Client: The target is a DUF1659 domain-containing protein from Eubacteriales: MAVMSTAKDSIMVVTLQVGLSQLGAPVLRQRSHANVVVAAPDQDVFDVANALYALQQYPVTEVRRDNRFELVNIA

My starting design is an antibody Fv: VH: QVQLVQSGAEVKKPGASVKVSCKASGYTFLAHTIEWVRQAPRQGLEWMGEIAPNIGITRLNQKFKDRVTMTRDTSTSTVYMELSSLRSEDTAVYYCAREDQLYYFEYWGQGTLVTVSS VL: DIVMTQTPLSLSVTPGQPASISCRSSQSLVDLYGYNSLYWYLHKPGQPPQLLIYEASNRYSGVPDRFSGSGSGTDFTLKISRVEAEDVGVYYCMQNDADSATFGGGTKVEIK

Backbone model:
Amino acid sequence: MAVMSTAKDSIMVVTLQVGLSQLGAPVLRQRSHANVVVAAPDQDVFDVANALYALQQYPVTEVRRDNRFELVNIA
Amino acid sequence: QVQLVQSGAEVKKPGASVKVSCKASGYTFLAHTIEWVRQAPRQGLEWMGEIAPNIGITRLNQKFKDRVTMTRDTSTSTVYMELSSLRSEDTAVYYCAREDQLYYFEYWGQGTLVTVSS
Amino acid sequence: DIVMTQTPLSLSVTPGQPASISCRSSQSLVDLYGYNSLYWYLHKPGQPPQLLIYEASNRYSGVPDRFSGSGSGTDFTLKISRVEAEDVGVYYCMQNDADSATFGGGTKVEIK
């Protein structure tokens, strides 16, 4: 019995700090970007995320990558 | 003062292409994604796609992805939307709009009427 | 694709009376931090669309306080507490997610 893992899709999720609460805690938002090339190295994904937001008003506080895989039994 | 100024009205035949421009001023052009939205006569608003002008990345409505190309010229602070293989149902007013980082479209161009008639 | 369904398709409202517009999405629009990617626009004849409400309930700068948005998840409402002549036009809800943005079908508001 052999199982093969096949990458299905990849999503990049960026967290933005859009302000502070009255108590000084960060106010956060997420922005998701579908259609990340499955084979792209994590460094490239990180670099694109930061380039995309580099000149925008709100700073990026986190870049996350969500990957999905299909597990298939091959004979 | 933020402004988006679009190119003028166009009349096209079926099968042709149209390229609408949207010139931005009054803000840092590279800092905001530009959206394209259209409205056909007696129809609702329909999102076509967007372009992030700093690196040229696009996000396109699947309905149009094979016929629409979005580009930008950073030296003139202008984005372009080109729609090919025009059909009569593509007759519409086409708008560009600037997206805020919180996903809303706050500044809109004046609209460009594209008429497709045989 | 997320489907956005607006009701009613049109409203005929006596000036000074309230109006209520419903928007339903086929999928939840709330993120991990509790914010809804739901927006309301007004499209008046001869003008580009204008933003009224962002994140379901926040009035955009300069929008009169007679406009209010509410709801979360899949069910959202725009209310106009007292309709005025200048409020005539077509109202659209919009969602904006990772794949696409989608407008509802629109609700035409008229004065009667």

How does it sit on the target?

Consultant: The structures and binding effects here all come from computation, not experiment. Numbering is sequential along each chain, with no antibody scheme.

In the heavy chain, CDR-H1 and CDR-H2 meet target A51, L52 and L55. In CDR-H3, E99 forms a salt bridge with target R31, and Q101 lies among target L16, Y53, Q56 and Y58. Light-chain CDR-L1 follows the target strand from L28 to Q30, while light-chain E55 pairs with target R29.

Client: What does heavy-chain A31→L + Q101→K do?

Consultant: It is expected to hurt, so the start remains our reference. Originally, A31 in CDR-H1 touches target L55, and Q101 hydrogen-bonds to the target backbone at Q57 and Y58. The mutant cannot be placed reliably, so its contacts offer no explanation, and neither replacement can be singled out.

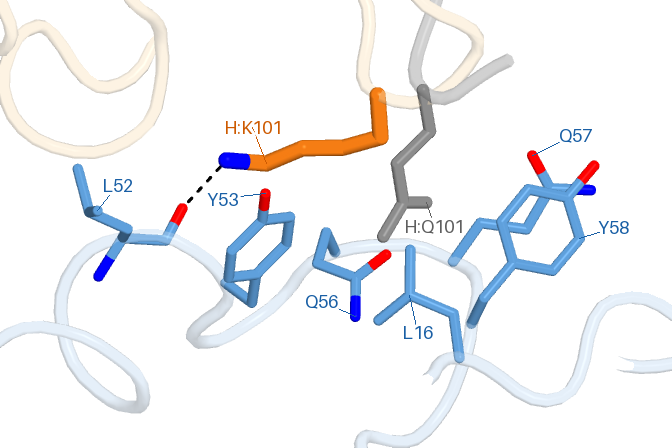
Heavy-chain Q101→K near target Y53, Q56 and Y58, with the old side chain gray, the new one orange and target residues blue. Only one of the repeated predictions is pictured each time, with dashes for its possible hydrogen bonds; a bond that most other predictions lack is treated as absent in the text.

Client: And light-chain L32→D + Y35→S, in CDR-L1?

Consultant: This pair is computed to be favorable and becomes the reference. L32 only rests against target Q30, whereas D32 also hydrogen-bonds to it and forms a salt bridge with target R64. Light-chain D31 gains contact with Q30 too. S35 retains the tyrosine's hydrogen bond and packing with target R29, so the aspartate is the likelier contributor, though it is not isolated here.

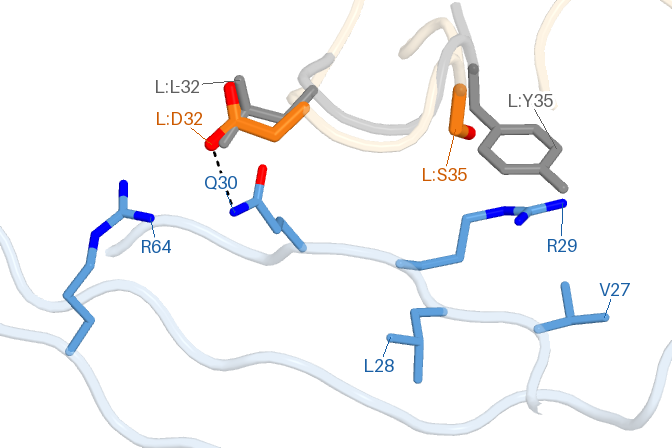
Light-chain L32→D + Y35→S with target R29, Q30 and R64.

Client: How about heavy-chain Q101→H + L102→Y, in CDR-H3?

Consultant: Together they are expected to hurt. Histidine keeps contact with target Q56 and Y58 but loses L16, Y53 and the glutamine's hydrogen bonds. Position 102 trades target R31 and Y58 for V18 and R29. The loop seems to fit less well, through either replacement or both, and the reference stands.

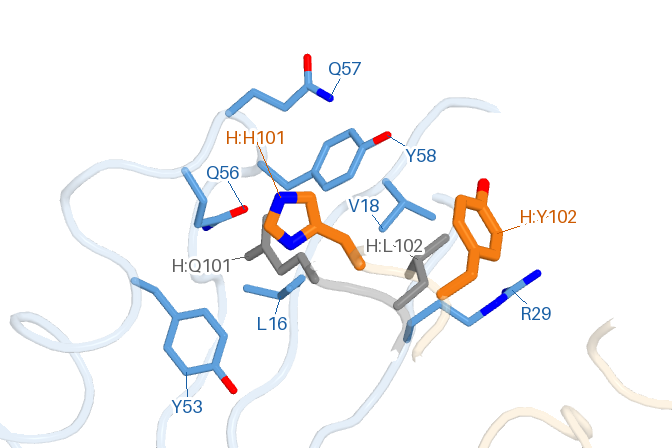
Heavy-chain Q101→H + L102→Y with target V18, R29, Q56 and Y58.

Client: What happens with light-chain Y33→P?

Consultant: It is computed to be strongly unfavorable and is dropped. This CDR-L1 tyrosine spans target T15, L28, R29 and Q30. Proline no longer reaches T15, and neighboring light-chain D32 loses a hydrogen bond to Q30. Its smaller ring and constrained backbone probably suit this stretch of strand poorly.

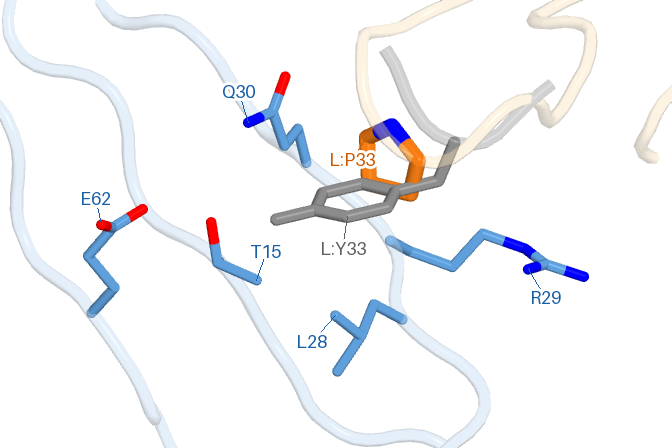
Light-chain Y33→P with target T15, L28, R29 and Q30.

Client: And heavy-chain Q101→M?

Consultant: Methionine is expected to hurt, so glutamine stays. It still touches target Y53, Q56 and Y58 and keeps the main-chain bond to R31, but loses L16 and the hydrogen bonds to the Q57 and Y58 backbone. Heavy-chain L102 also comes away from Y58. With the two side chains similar in size, the missing amide is the likely cause.

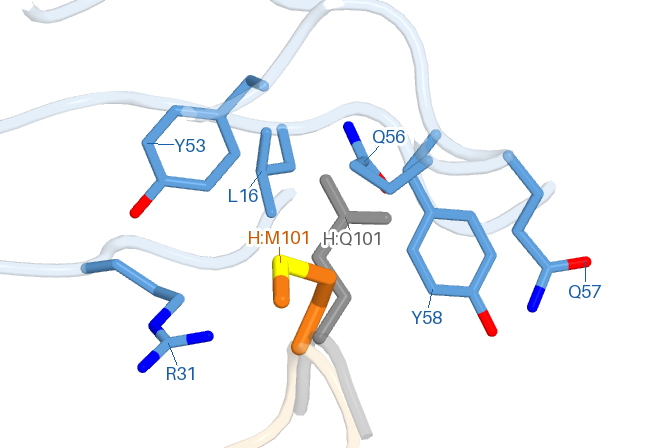
Heavy-chain Q101→M with target L16, Y53, Q57 and Y58.

Client: What about heavy-chain Y103→G, also in CDR-H3?

Consultant: That is expected to help, and it joins the reference. Tyrosine lies against target R31 and hydrogen-bonds to the S32 backbone, while glycine only grazes R31. Elsewhere, heavy-chain A31 and Q101 gain backbone hydrogen bonds to target Q56, and heavy-chain I57 reaches target V48, although heavy-chain L30 leaves target L55. Removing the ring may let the surrounding loops settle better.

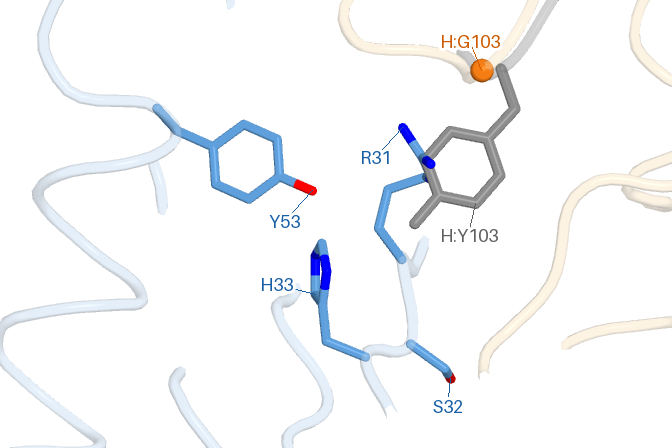
Heavy-chain Y103→G with target R31, S32 and H33.

Client: How does heavy-chain L102→D + light-chain A98→F fare?

Consultant: The mutant is computed to be highly unfavorable and is set aside. In the reference, L102 contacts target R29 and Y58, while A98 in CDR-L3 sits against target S32 and A34, bonding backbone to backbone with the latter. No dependable arrangement emerges for the mutant, so a misplaced charge or a crowding ring is only a guess.

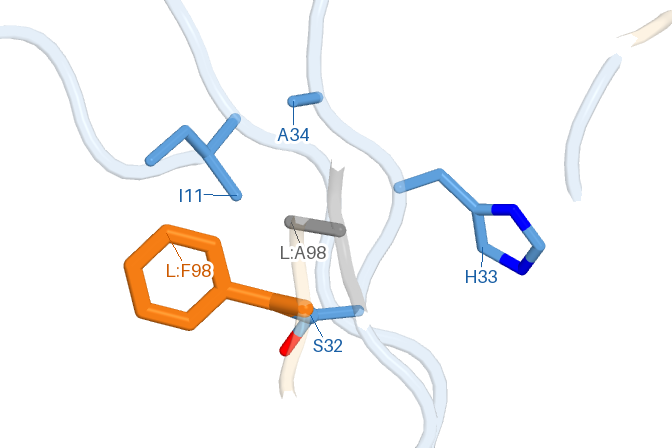
Light-chain A98→F with target S32, H33 and A34.

Client: And light-chain S35→Y, restoring the starting residue?

Consultant: It is computed to be about neutral, and serine stays. Tyrosine still leans on target R29 but lacks serine's hydrogen bond, and heavy-chain Q101 loses its backbone bond to target Q56. This tolerance suggests that light-chain D32 supplies most of the earlier pair's benefit.

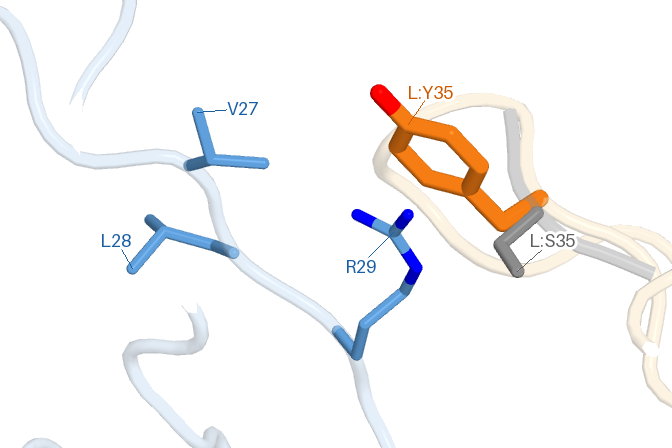
Light-chain S35→Y with target V27, L28 and R29.

Client: What does heavy-chain L102→D do alone?

Consultant: It is expected to hurt a great deal, so leucine remains. Aspartate keeps contact with target Y58 and even hydrogen-bonds to it, but loses target R29. The heavy-chain Q101 bond to target Q56 also goes. Nonpolar packing seems more useful here than a carboxylate, which is costly to take out of water.

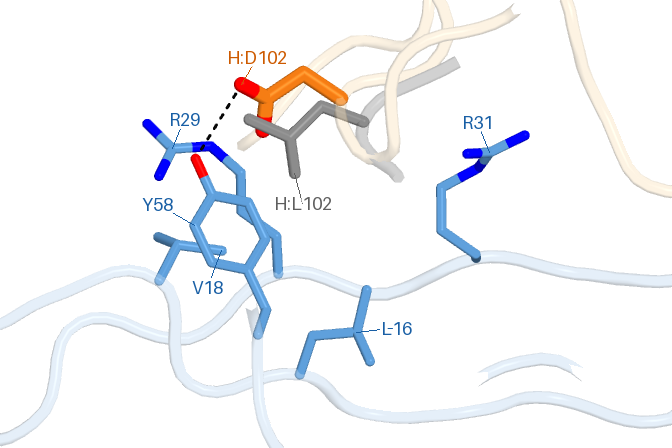
Heavy-chain L102→D with target V18, R29 and Y58.

Client: How about heavy-chain I57→M, in CDR-H2?

Consultant: The replacement is computed to be favorable and is carried forward. Isoleucine touches target V48, whereas methionine meets L52, another helical residue. Heavy-chain N54 gains a hydrogen bond to the L52 backbone, though heavy-chain I55 loses target A51 and Q101 its bond to target Q56. A longer, flexible hydrophobic side chain may fit this surface better.

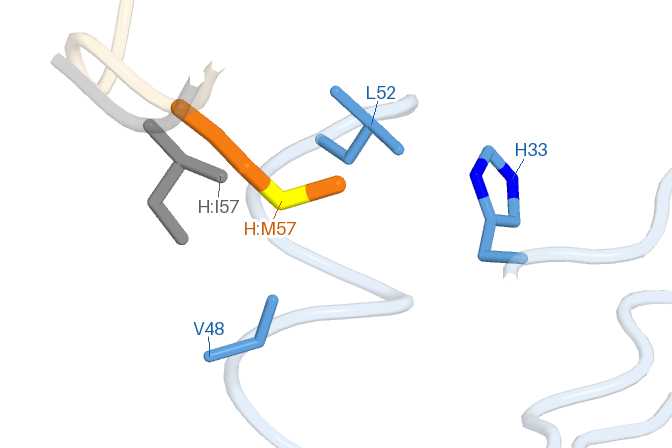
Heavy-chain I57→M with target H33, V48 and L52.

Client: And light-chain D31→F, in CDR-L1?

Consultant: This one is expected to hurt severely and is not kept. Both residues touch target Q30, but only aspartate hydrogen-bonds to its backbone. Light-chain Y33 also loses target T15 and R29, suggesting that the bulky ring unsettles the loop. New heavy-chain contacts with target N35 do not compensate.

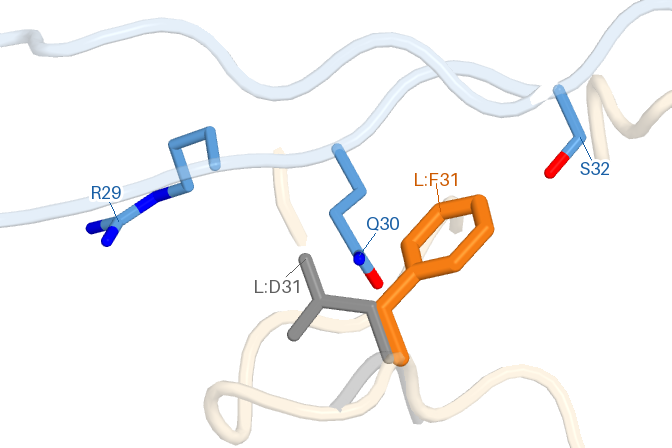
Light-chain D31→F with target R29, Q30 and S32.

Client: What about heavy-chain M57→V?

Consultant: Valine is computed to be unfavorable, so the reference keeps methionine. It loses target L52 and finds no lasting partner, and the bond from heavy-chain N54 to L52 disappears. Like isoleucine, valine is beta-branched and shorter than methionine, which supports the idea that reach matters here.

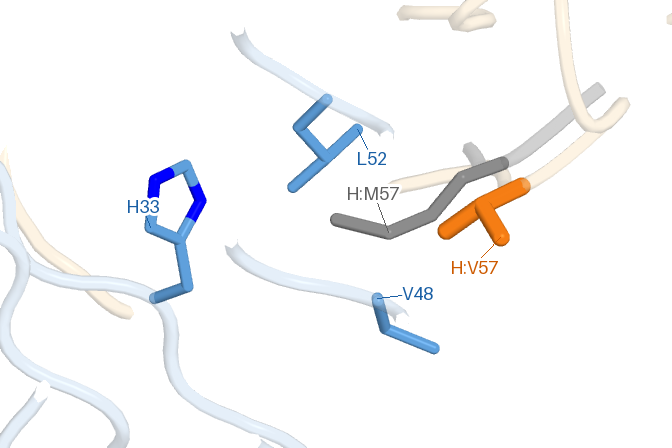
Heavy-chain M57→V with target H33, V48 and L52.

Client: How does heavy-chain D100→E + light-chain L32 restored, that is D32→L, compare?

Consultant: The pair is expected to hurt greatly, leaving the reference unchanged. Position 100 in CDR-H3 hardly meets the target with either acid. Leucine at light-chain 32 keeps the main-chain bond to target Q30 but loses the other Q30 contacts and the salt bridge with R64. That points to the leucine, although a contribution from the glutamate cannot be excluded.

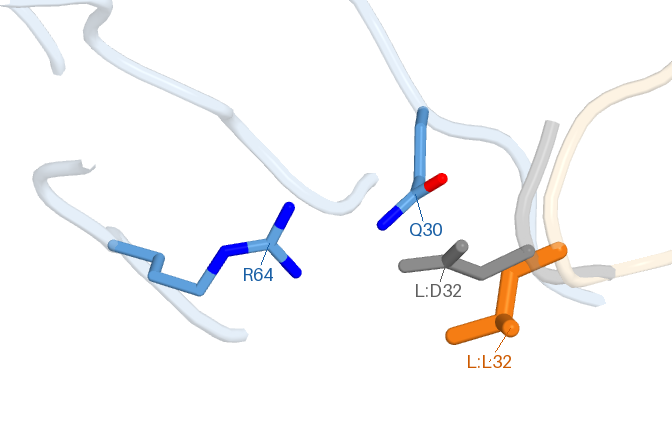
Light-chain D32→L with target Q30 and R64.

Client: And heavy-chain E99→D + light-chain Y33→P?

Consultant: That mutant is computed to be unfavorable and is not adopted. The shorter acid preserves the salt bridge with target R31, while proline gives up target T15 and R29. Heavy-chain L30 and L102 pick up target L55 and V18, respectively. Proline is the likelier cause, given its effect alone, but the references differ, so the milder loss does not show that aspartate helps.

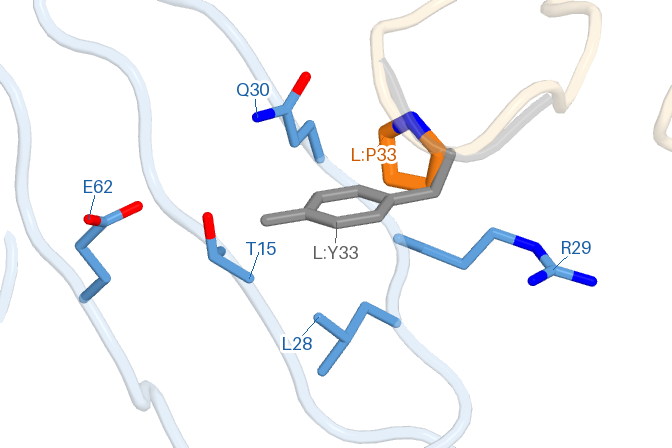
Light-chain Y33→P beside target T15, L28, R29 and Q30.

Client: What does heavy-chain N54→S do, in CDR-H2?

Consultant: It is expected to make little difference, and asparagine stays. Serine loses the hydrogen bonds to the target backbone at A51 and L52 and only brushes those residues, while heavy-chain L30 gains target L55. Either those bonds add little or the new contact offsets them.

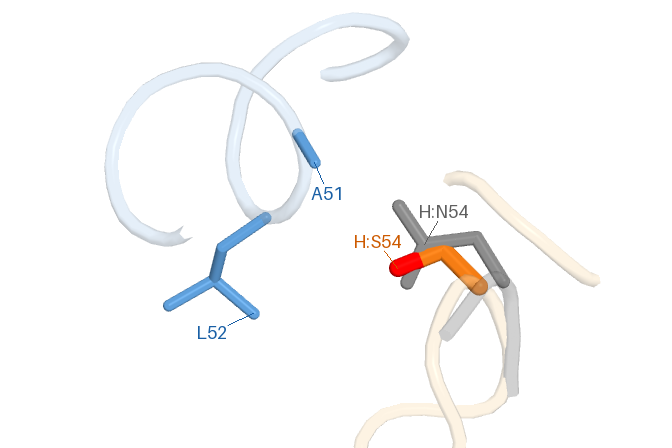
Heavy-chain N54→S with target A51 and L52.

Client: Which design comes out best overall?

Consultant: The one carrying heavy-chain I57→M + Y103→G and light-chain L32→D + Y35→S. Its predicted binding is far better than the start's, and its interface is modelled with confidence.

Its sequence is: VH: QVQLVQSGAEVKKPGASVKVSCKASGYTFLAHTIEWVRQAPRQGLEWMGEIAPNIGMTRLNQKFKDRVTMTRDTSTSTVYMELSSLRSEDTAVYYCAREDQLGYFEYWGQGTLVTVSS VL: DIVMTQTPLSLSVTPGQPASISCRSSQSLVDDYGSNSLYWYLHKPGQPPQLLIYEASNRYSGVPDRFSGSGSGTDFTLKISRVEAEDVGVYYCMQNDADSATFGGGTKVEIK

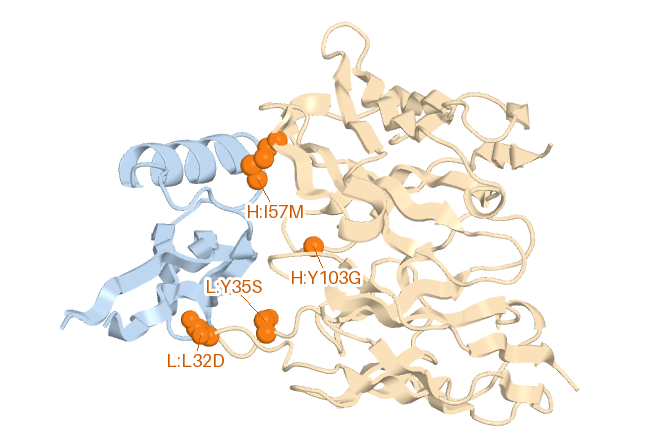
The whole final complex, with the target pale blue, the binder pale orange and side chains that differ from the start as orange spheres.

Client: So what does this target want from a binder?

Consultant: Along the target's L28 to Q30 strand, the predictions favor light-chain aspartates at 31 and 32, bonding to Q30 and, from 32, pairing with target R64, followed by a broad tyrosine at 33. Around target Y58, they favor a glutamine amide at heavy-chain 101 and a nonpolar leucine at 102, with glycine preferred over tyrosine at 103. Against target L52, they favor a long, flexible methionine at heavy-chain 57.

Heavy-chain E99 and light-chain E55 pair with target R31 and R29, though no mutant removes those charges. Light-chain 35 accepts serine or tyrosine, and heavy-chain 54 asparagine or serine.

The predictions argue against phenylalanine at light-chain 31, proline at 33 and probably leucine at 32. In the heavy chain, they disfavor losing the amide at 101, placing aspartate at 102 or shortening the side chain at 57.